# Side-chain changes in a minibinder against an HTH MerR-type protein

The target was an HTH merR-type domain-containing protein from Actinomycetes, possibly a single domain of it.

Target sequence: MTVDGTMHIGELAERTGLSLRSLRHWDELGLVHASGRTEGGFRLYSEADEQRVRLIMSMKPFGFTLEELAELADAIEAAPADPLSALPDERATWFRDEMQRRRDKLARQLEDADELLERIRPS

Starting binder sequence: EDEDEDEDEDDEDDRLIEALYREARRAKRRAKRSLNRLAAALRNGDGGAAIIAQLFQVTKDIQKVQPLIKQLLYLMDRQ

Here is the predicted structure of the unmutated complex.
């Protein structure tokens, strides 16, 4: 429940599925940045902060480290139309290669799932 | 048609298993399509925004497959 376009950490945790401890840890590491604070010092997060958390969570299954996810998230914010252009050439190449390598790994895992489904076909 | 001597509970489990199997097959096909789109984006040298959008879609589609298979296996093991 956002008020004036901001939310407290509890609502952000509920919306994204992260624990309060993880969100505080991510904030300390720079993966997510509170957009503001109350007079009492409690952190306030925007919808943009929520989108950044969702982006990082969506990429974690590919196995990127938190530091690599922060690098990608920063690149996306800096150049939304072409995020890899916001990275040094060596880093952009590394990310493209890693994305392809991990795509191939997921494709192999999906083939394993397909074989299992064929073995347990009902009837 | 007059062979309906099975327990009603077993029939309901069989229907649920078939529904889950169908859903798991659909989720698998969707995930395969999104993986192919990501591969094409990488191969074509598409801009980073397009690649990341496809990465997001792959992750979303893949994450649906394993829970459905896990639930399916759980129900089948109870029989």

The site was largely helical. It included a hydrophobic patch around target F62, I76, P83 and M99, and a stretch from target R96 to P122 where leucines mingled with charged residues. The 79-residue binder faced it with two helices joined by a loop.

No binder here was made or assayed, and all structures and outcomes are predictions. Each candidate was built from, and compared with, the best design so far, called the reference. Residues belong to the binder unless marked as the target's.

## L35F, A39L, D46I and L72K

L35 had packed against target L106, A107 and L110, A39 against target R103, and L72 against target I120, while the D46 backbone hydrogen-bonded to target R96. With all four changed, the modelled interface deteriorated. F35 and K72 retained their partners, but L39 and I46 had no steady contact, and I17 and A24 lost their packing. No single change could be blamed.

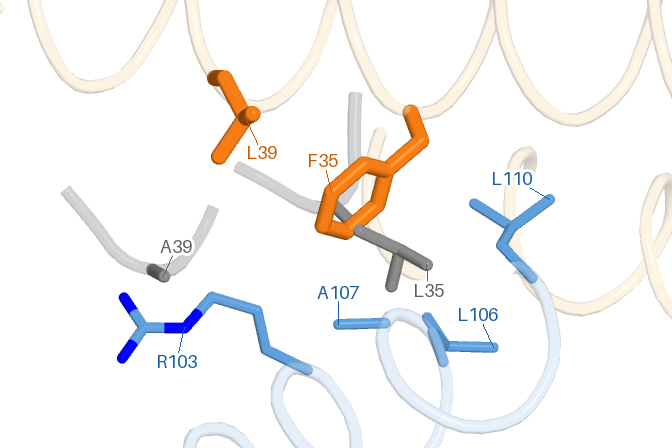
L35F and A39L near target R103, L106, A107 and L110, with old side chains gray, new ones orange and target residues blue. Dashes in these pictures mark polar contacts in a single prediction; a bond that most other predictions lack is treated as absent in the text.

## I52Q

I52, in the second helix, had rested on target I76 and P83. The glutamine candidate came out behind in the prediction. Q52 touched target L55 instead, and the loop's hydrogen bonds to target R96 and D82 disappeared, although one formed to target A81. A polar amide probably suited this hydrophobic patch poorly.

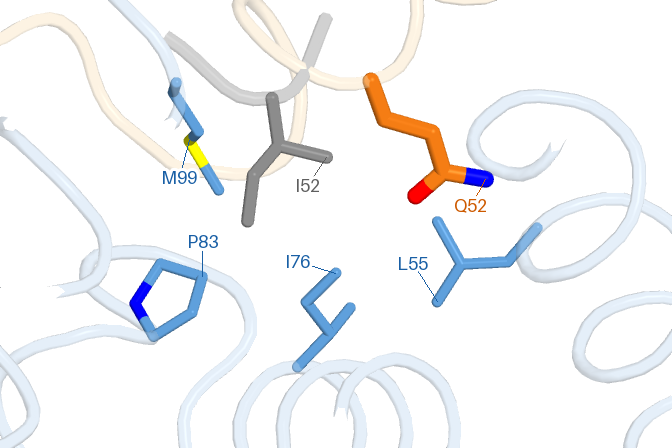
I52Q with target L55, I76, P83 and M99.

## A24D, R25N, L42H and I51K

A24 and R25 had lain against target L117, with R25 also forming a salt bridge to target E118. L42 had covered target M99 and Q100, and I51 had grazed target R96 and M99. This candidate was far inferior by the score. It could not be placed reliably on the target, so its contacts are unknown. Charges introduced beside hydrophobic surfaces may have contributed.

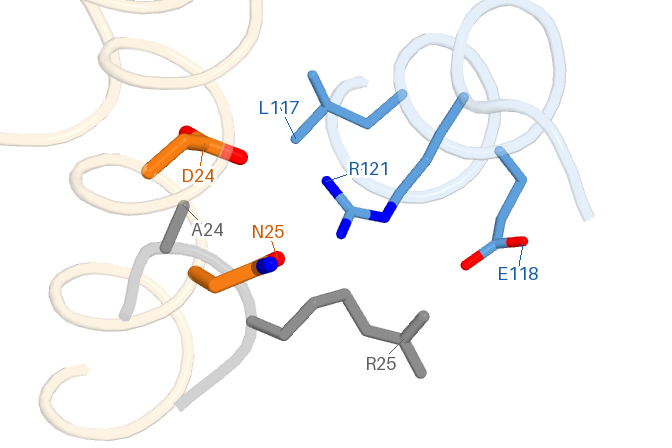
R25N and A24D with target L117, E118 and R121.

## D46F

The loop residue D46 had bonded to target R96 through its backbone. Phenylalanine left the prediction essentially unchanged. F46 made no lasting contact, while I52 picked up target L72, suggesting that the loop bond was dispensable.

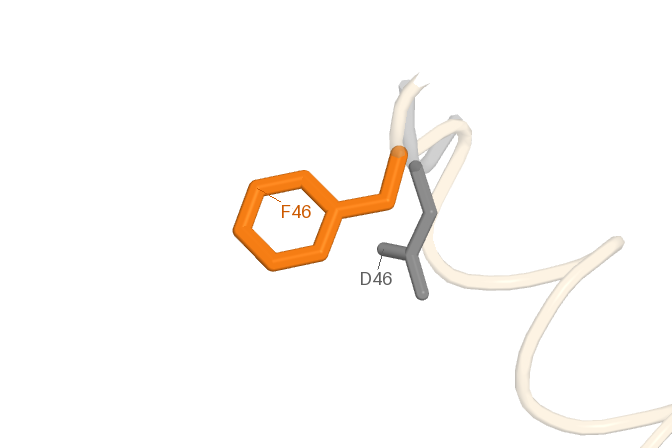
D46F, with no target residue near enough to draw.

## K28H, N36D, L42M and A49G

K28 had packed on target L110 and formed a salt bridge with target D114. N36 had skimmed target R103, L42 had met target M99 and Q100, and A49 had met target P83. The candidate came out about level. H28 hydrogen-bonded to the target L110 backbone, R25 took over the salt bridge, and M42 added target R103. These gains may have offset the sparse contact at D36 and G49.

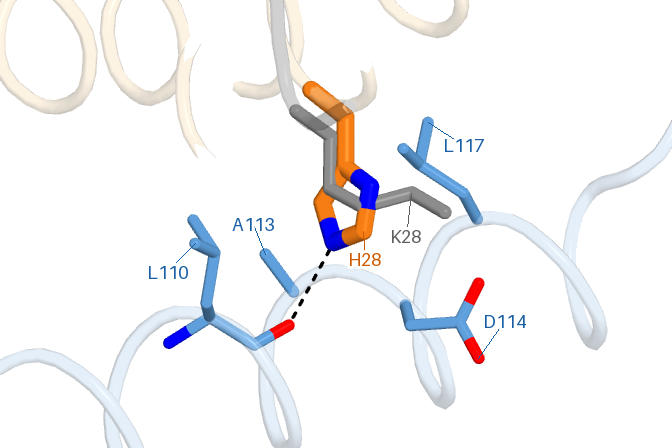
K28H with target L110, A113, D114 and L117.

## L73A

L73, late in the second helix, had packed against target I120. Shortening it made little difference to the score. A73 scarcely reached that residue, and Y21 lost its hydrogen bond to the target L117 backbone; neither contact appeared essential.

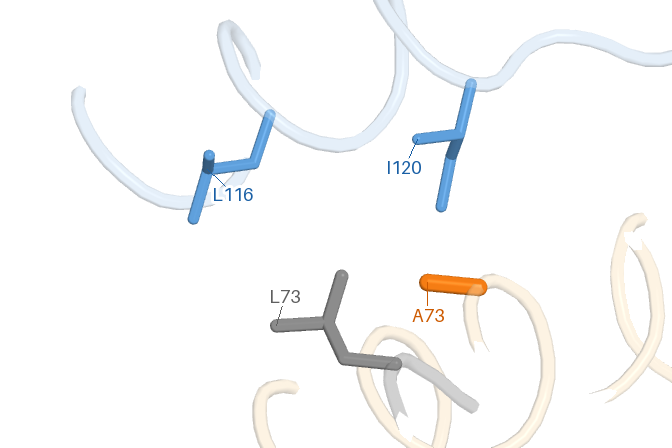
L73A with target L116 and I120.

## Y21F, L35D, G48T and L55I

Y21 had bonded to the target L117 backbone and packed on target L117, R121 and P122. L35 had faced target L106, A107 and L110, G48 had bonded to target D82, and L55 had covered target F62 and M99. The modelled interface deteriorated. F21 and I55 preserved their packing and T48 gained some, but D35 exchanged its hydrophobic contacts for a salt bridge to target R103. Placing a carboxylate near leucines was one plausible cost.

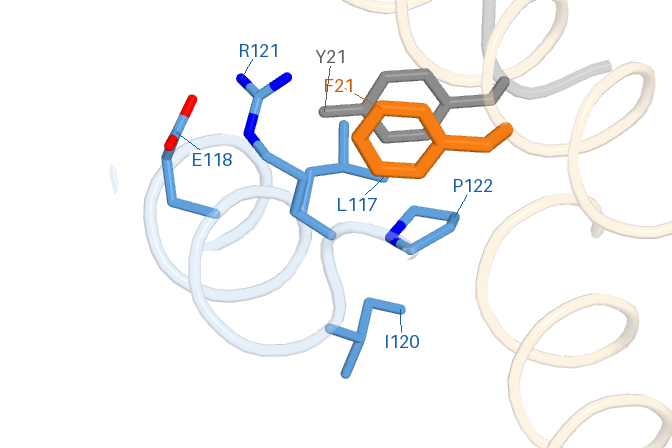
Y21F with target L117, E118, I120, R121 and P122.

## L35A

L35, which lay on target L106, A107 and L110, was next changed alone. By the score, the candidate was comparable to the reference. A35 only brushed target R103 and L110, and F56 gained target M59, so a large side chain at 35 seemed unnecessary.

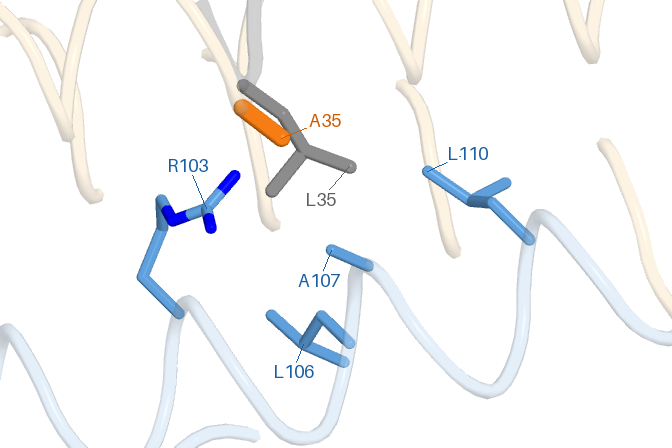
L35A with target R103, L106, A107 and L110.

## Y21D, L35W, N36E and I69M

Y21 had spanned target L117, R121 and P122, L35 had covered target L106, A107 and L110, N36 had grazed target R103, and I69 had met target A113 and L117. The candidate fell behind in the prediction. W35 and M69 broadened their packing, but D21 and E36 contacted little, and I17, A24 and A31 lost their partners. Removing the aromatic ring may have loosened the first helix.

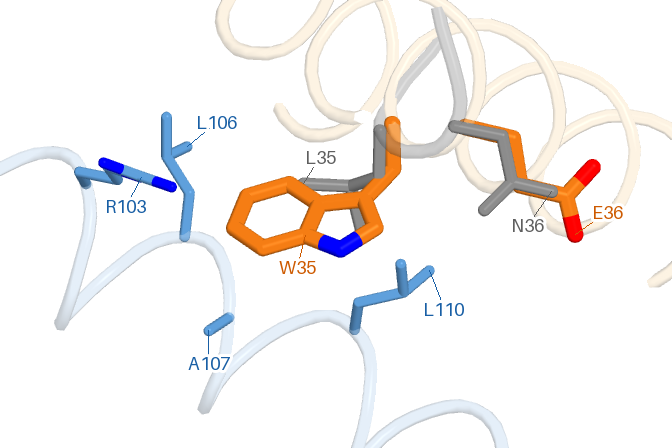
L35W and N36E with target R103, L106, A107 and L110, the old binder overlaid on the new pose.

## D14R

D14, in the first helix, had made no consistent contact with the target. Reversing its charge left the modelled interface about as good. R14 also found no partner, as expected of a position outside the site.

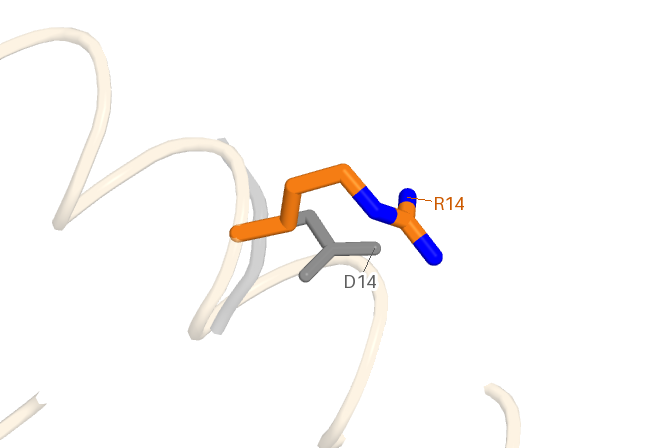
D14R, with no target residue within drawing range.

## A39T

A39, late in the first helix, had packed on target R103. With threonine the modelled interface improved, and this candidate became the reference. T39 hydrogen-bonded to the arginine, plausibly because a short side chain with a hydroxyl could accept a bond without crowding it. K28 and K32 also gained packing, while L35 shifted from target L106 and L110 toward target R103.

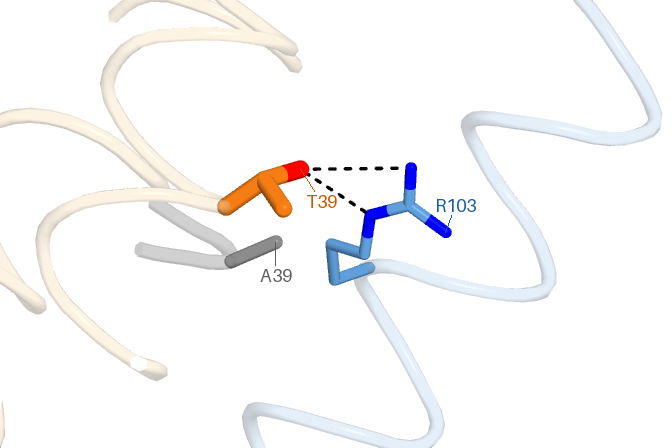
A39T with target R103.

## A49V, Q66H, I69K and L72Q

In the new reference, A49 had touched target A81 and P83, and Q66 had skirted target Q109. I69 had packed on target A113, L116 and L117, and L72 on target I120. The candidate came out far behind in the prediction. V49 and Q72 kept their partners, but H66 had none, K69 retained only target L116, and A24 and R25 left target L117. A charge within this hydrophobic cluster was a likely contributor.

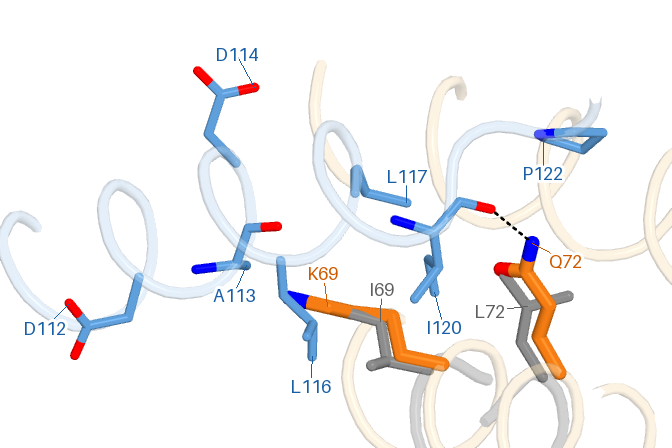
I69K and L72Q with target A113, L116, L117 and I120.

## L35M, L55Y, F56W and L72I

L35 had met target R103 and A107, L55 target F62 and M99, F56 target S58 and F62, and L72 target I120. The result was inferior by the score. Yet each replacement kept or extended its contacts, and Y55 hydrogen-bonded to the target M99 backbone. Apart from I17 leaving target P122, the contacts offered no explanation.

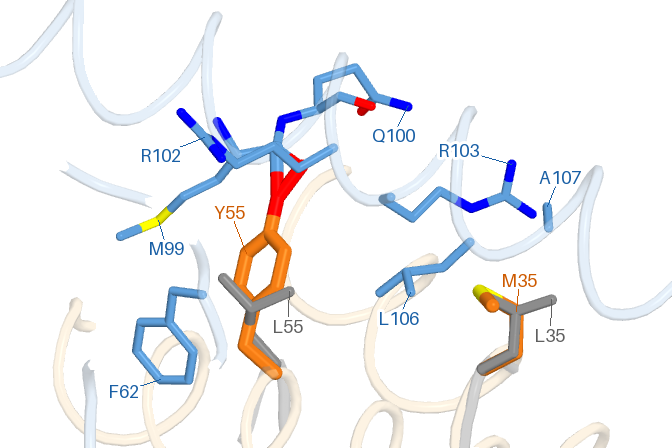
L55Y and L35M with target F62, M99, R102, R103, L106 and A107.

## Y21Q, A24G, G48N and A49L

Y21 and A24 had shared target L117, with Y21 extending to target R121 and P122. G48 had lightly touched target D82 to L84, and A49 had rested on target A81 and P83. The modelled interface deteriorated sharply. Q21 and N48 formed hydrogen bonds, but positions 21, 24 and 25 no longer packed on target L117, and L49 kept only target P83. The polar contacts apparently could not replace that packing.

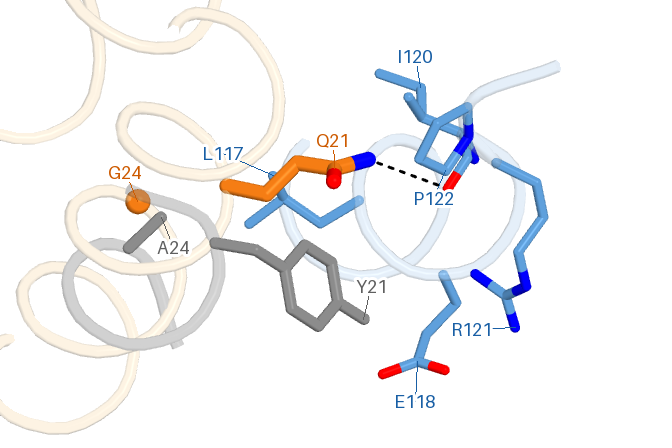
Y21Q and A24G with target L117, E118, I120, R121 and P122.

## E18H, F56I, I62Q and M76K

E18 had barely reached target P122 and S123. F56 had packed on target S58 and F62, I62 on target L106, and M76 on target I120. This candidate came out ahead in the prediction, and all four changes were carried forward. H18 settled on target P122, I56 added target M59, and Q62 hydrogen-bonded to target Q109 while packing on target L106 and L110. Together these perhaps outweighed the slight contact of K76 and the loss of the Y21 hydrogen bond and R25 salt bridge.

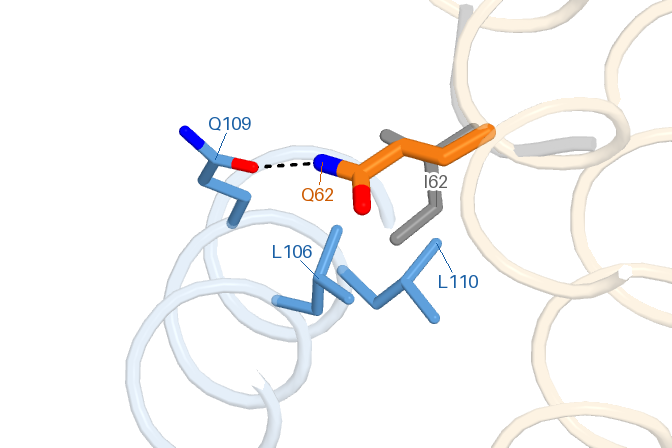
I62Q with target L106, Q109 and L110.

## A31S, Q63M, I69L and L73N

A31 had lain on target L110, Q63 had brushed target P61, I69 had covered target A113, L116 and L117, and L73 had met target I120. The prediction hardly moved. S31 and M63 contacted little and N73 shifted to target L116, but L69 kept the isoleucine's partners, probably because it was similarly hydrophobic.

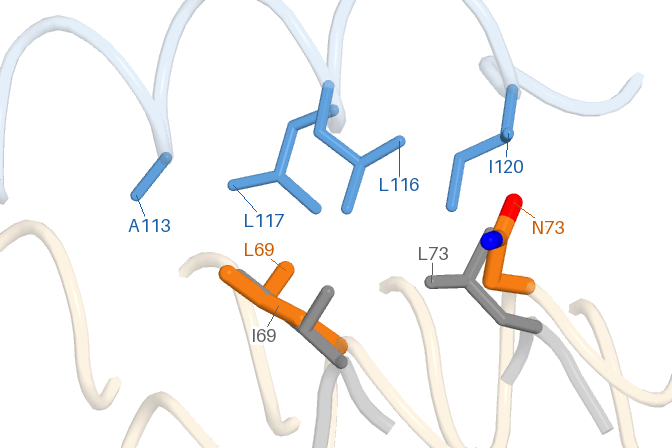
I69L and L73N with target A113, L116, L117 and I120.

## K76R

K76, near the binder's end, had only grazed target I120. Arginine was neither superior nor inferior by the score, so lysine stayed. R76 packed on target I120 and bonded to the target R119 backbone, contacts that may have been too exposed to matter.

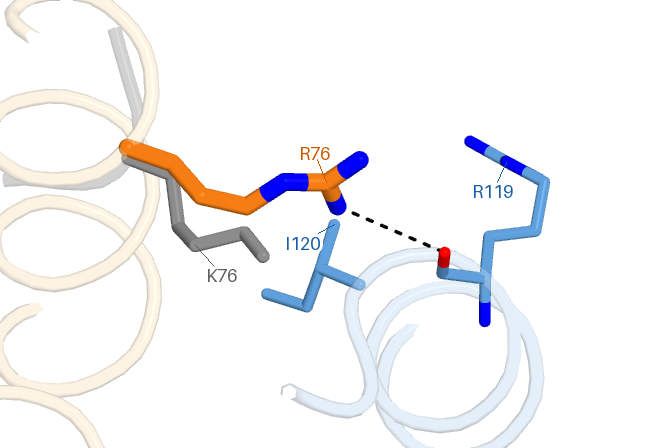
K76R with target R119 and I120.

## A49L, V58I, L72R and L73Y

A49 had sat against target A81 and P83, V58 had skimmed target L106, and L72 and L73 had shared target I120. The candidate was markedly inferior by the score. I58, R72 and Y73 all packed on the target, but L49 lost target A81, and A24 lost target L117. As before, a larger residue at 49 accompanied a steep decline, hinting at crowding, though it was never tested alone.

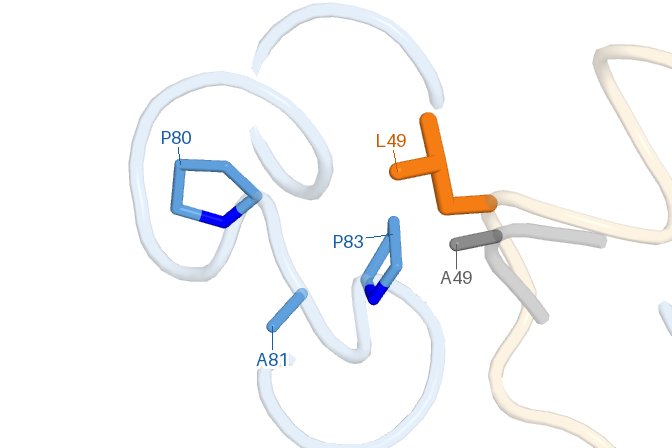
A49L with target P80, A81 and P83.

## The final design

The best design carried E18H, A39T, F56I, I62Q and M76K. It came out ahead of the start in the prediction, and its interface was modelled with confidence.

Final sequence: EDEDEDEDEDDEDDRLIHALYREARRAKRRAKRSLNRLTAALRNGDGGAAIIAQLIQVTKDQQKVQPLIKQLLYLKDRQ

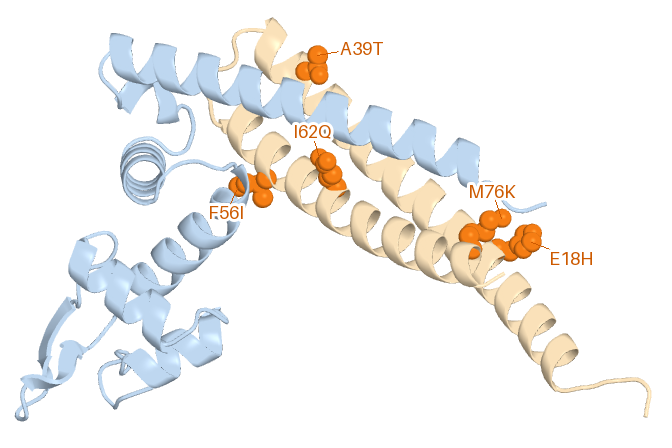
The final complex, with the target pale blue, the binder pale orange and side chains differing from the start as orange spheres.

## What the target wants from a binder

The predictions favored hydrophobic packing at both ends of the site, with neutral hydrogen-bonding side chains between them. At one end, I52, L55 and I56 covered the patch around target F62, I76, P83 and M99. At the other, Y21, A24, I69 and L72 enclosed target L117 and I120, with leucine also acceptable at 69. Between these, threonine at 39, facing target R103, was the only change to help on its own. Glutamine at 62, facing target Q109, was favored as part of a group.

Positions 14, 35, 46, 73 and 76 each tolerated a single change, and added contacts did not reliably help. The clearest thing to avoid was a polar residue such as glutamine at 52. On the weaker evidence of combined changes, the predictions also disfavored replacing Y21, A24 or L72, placing a charge at 69, and enlarging 49 beyond alanine.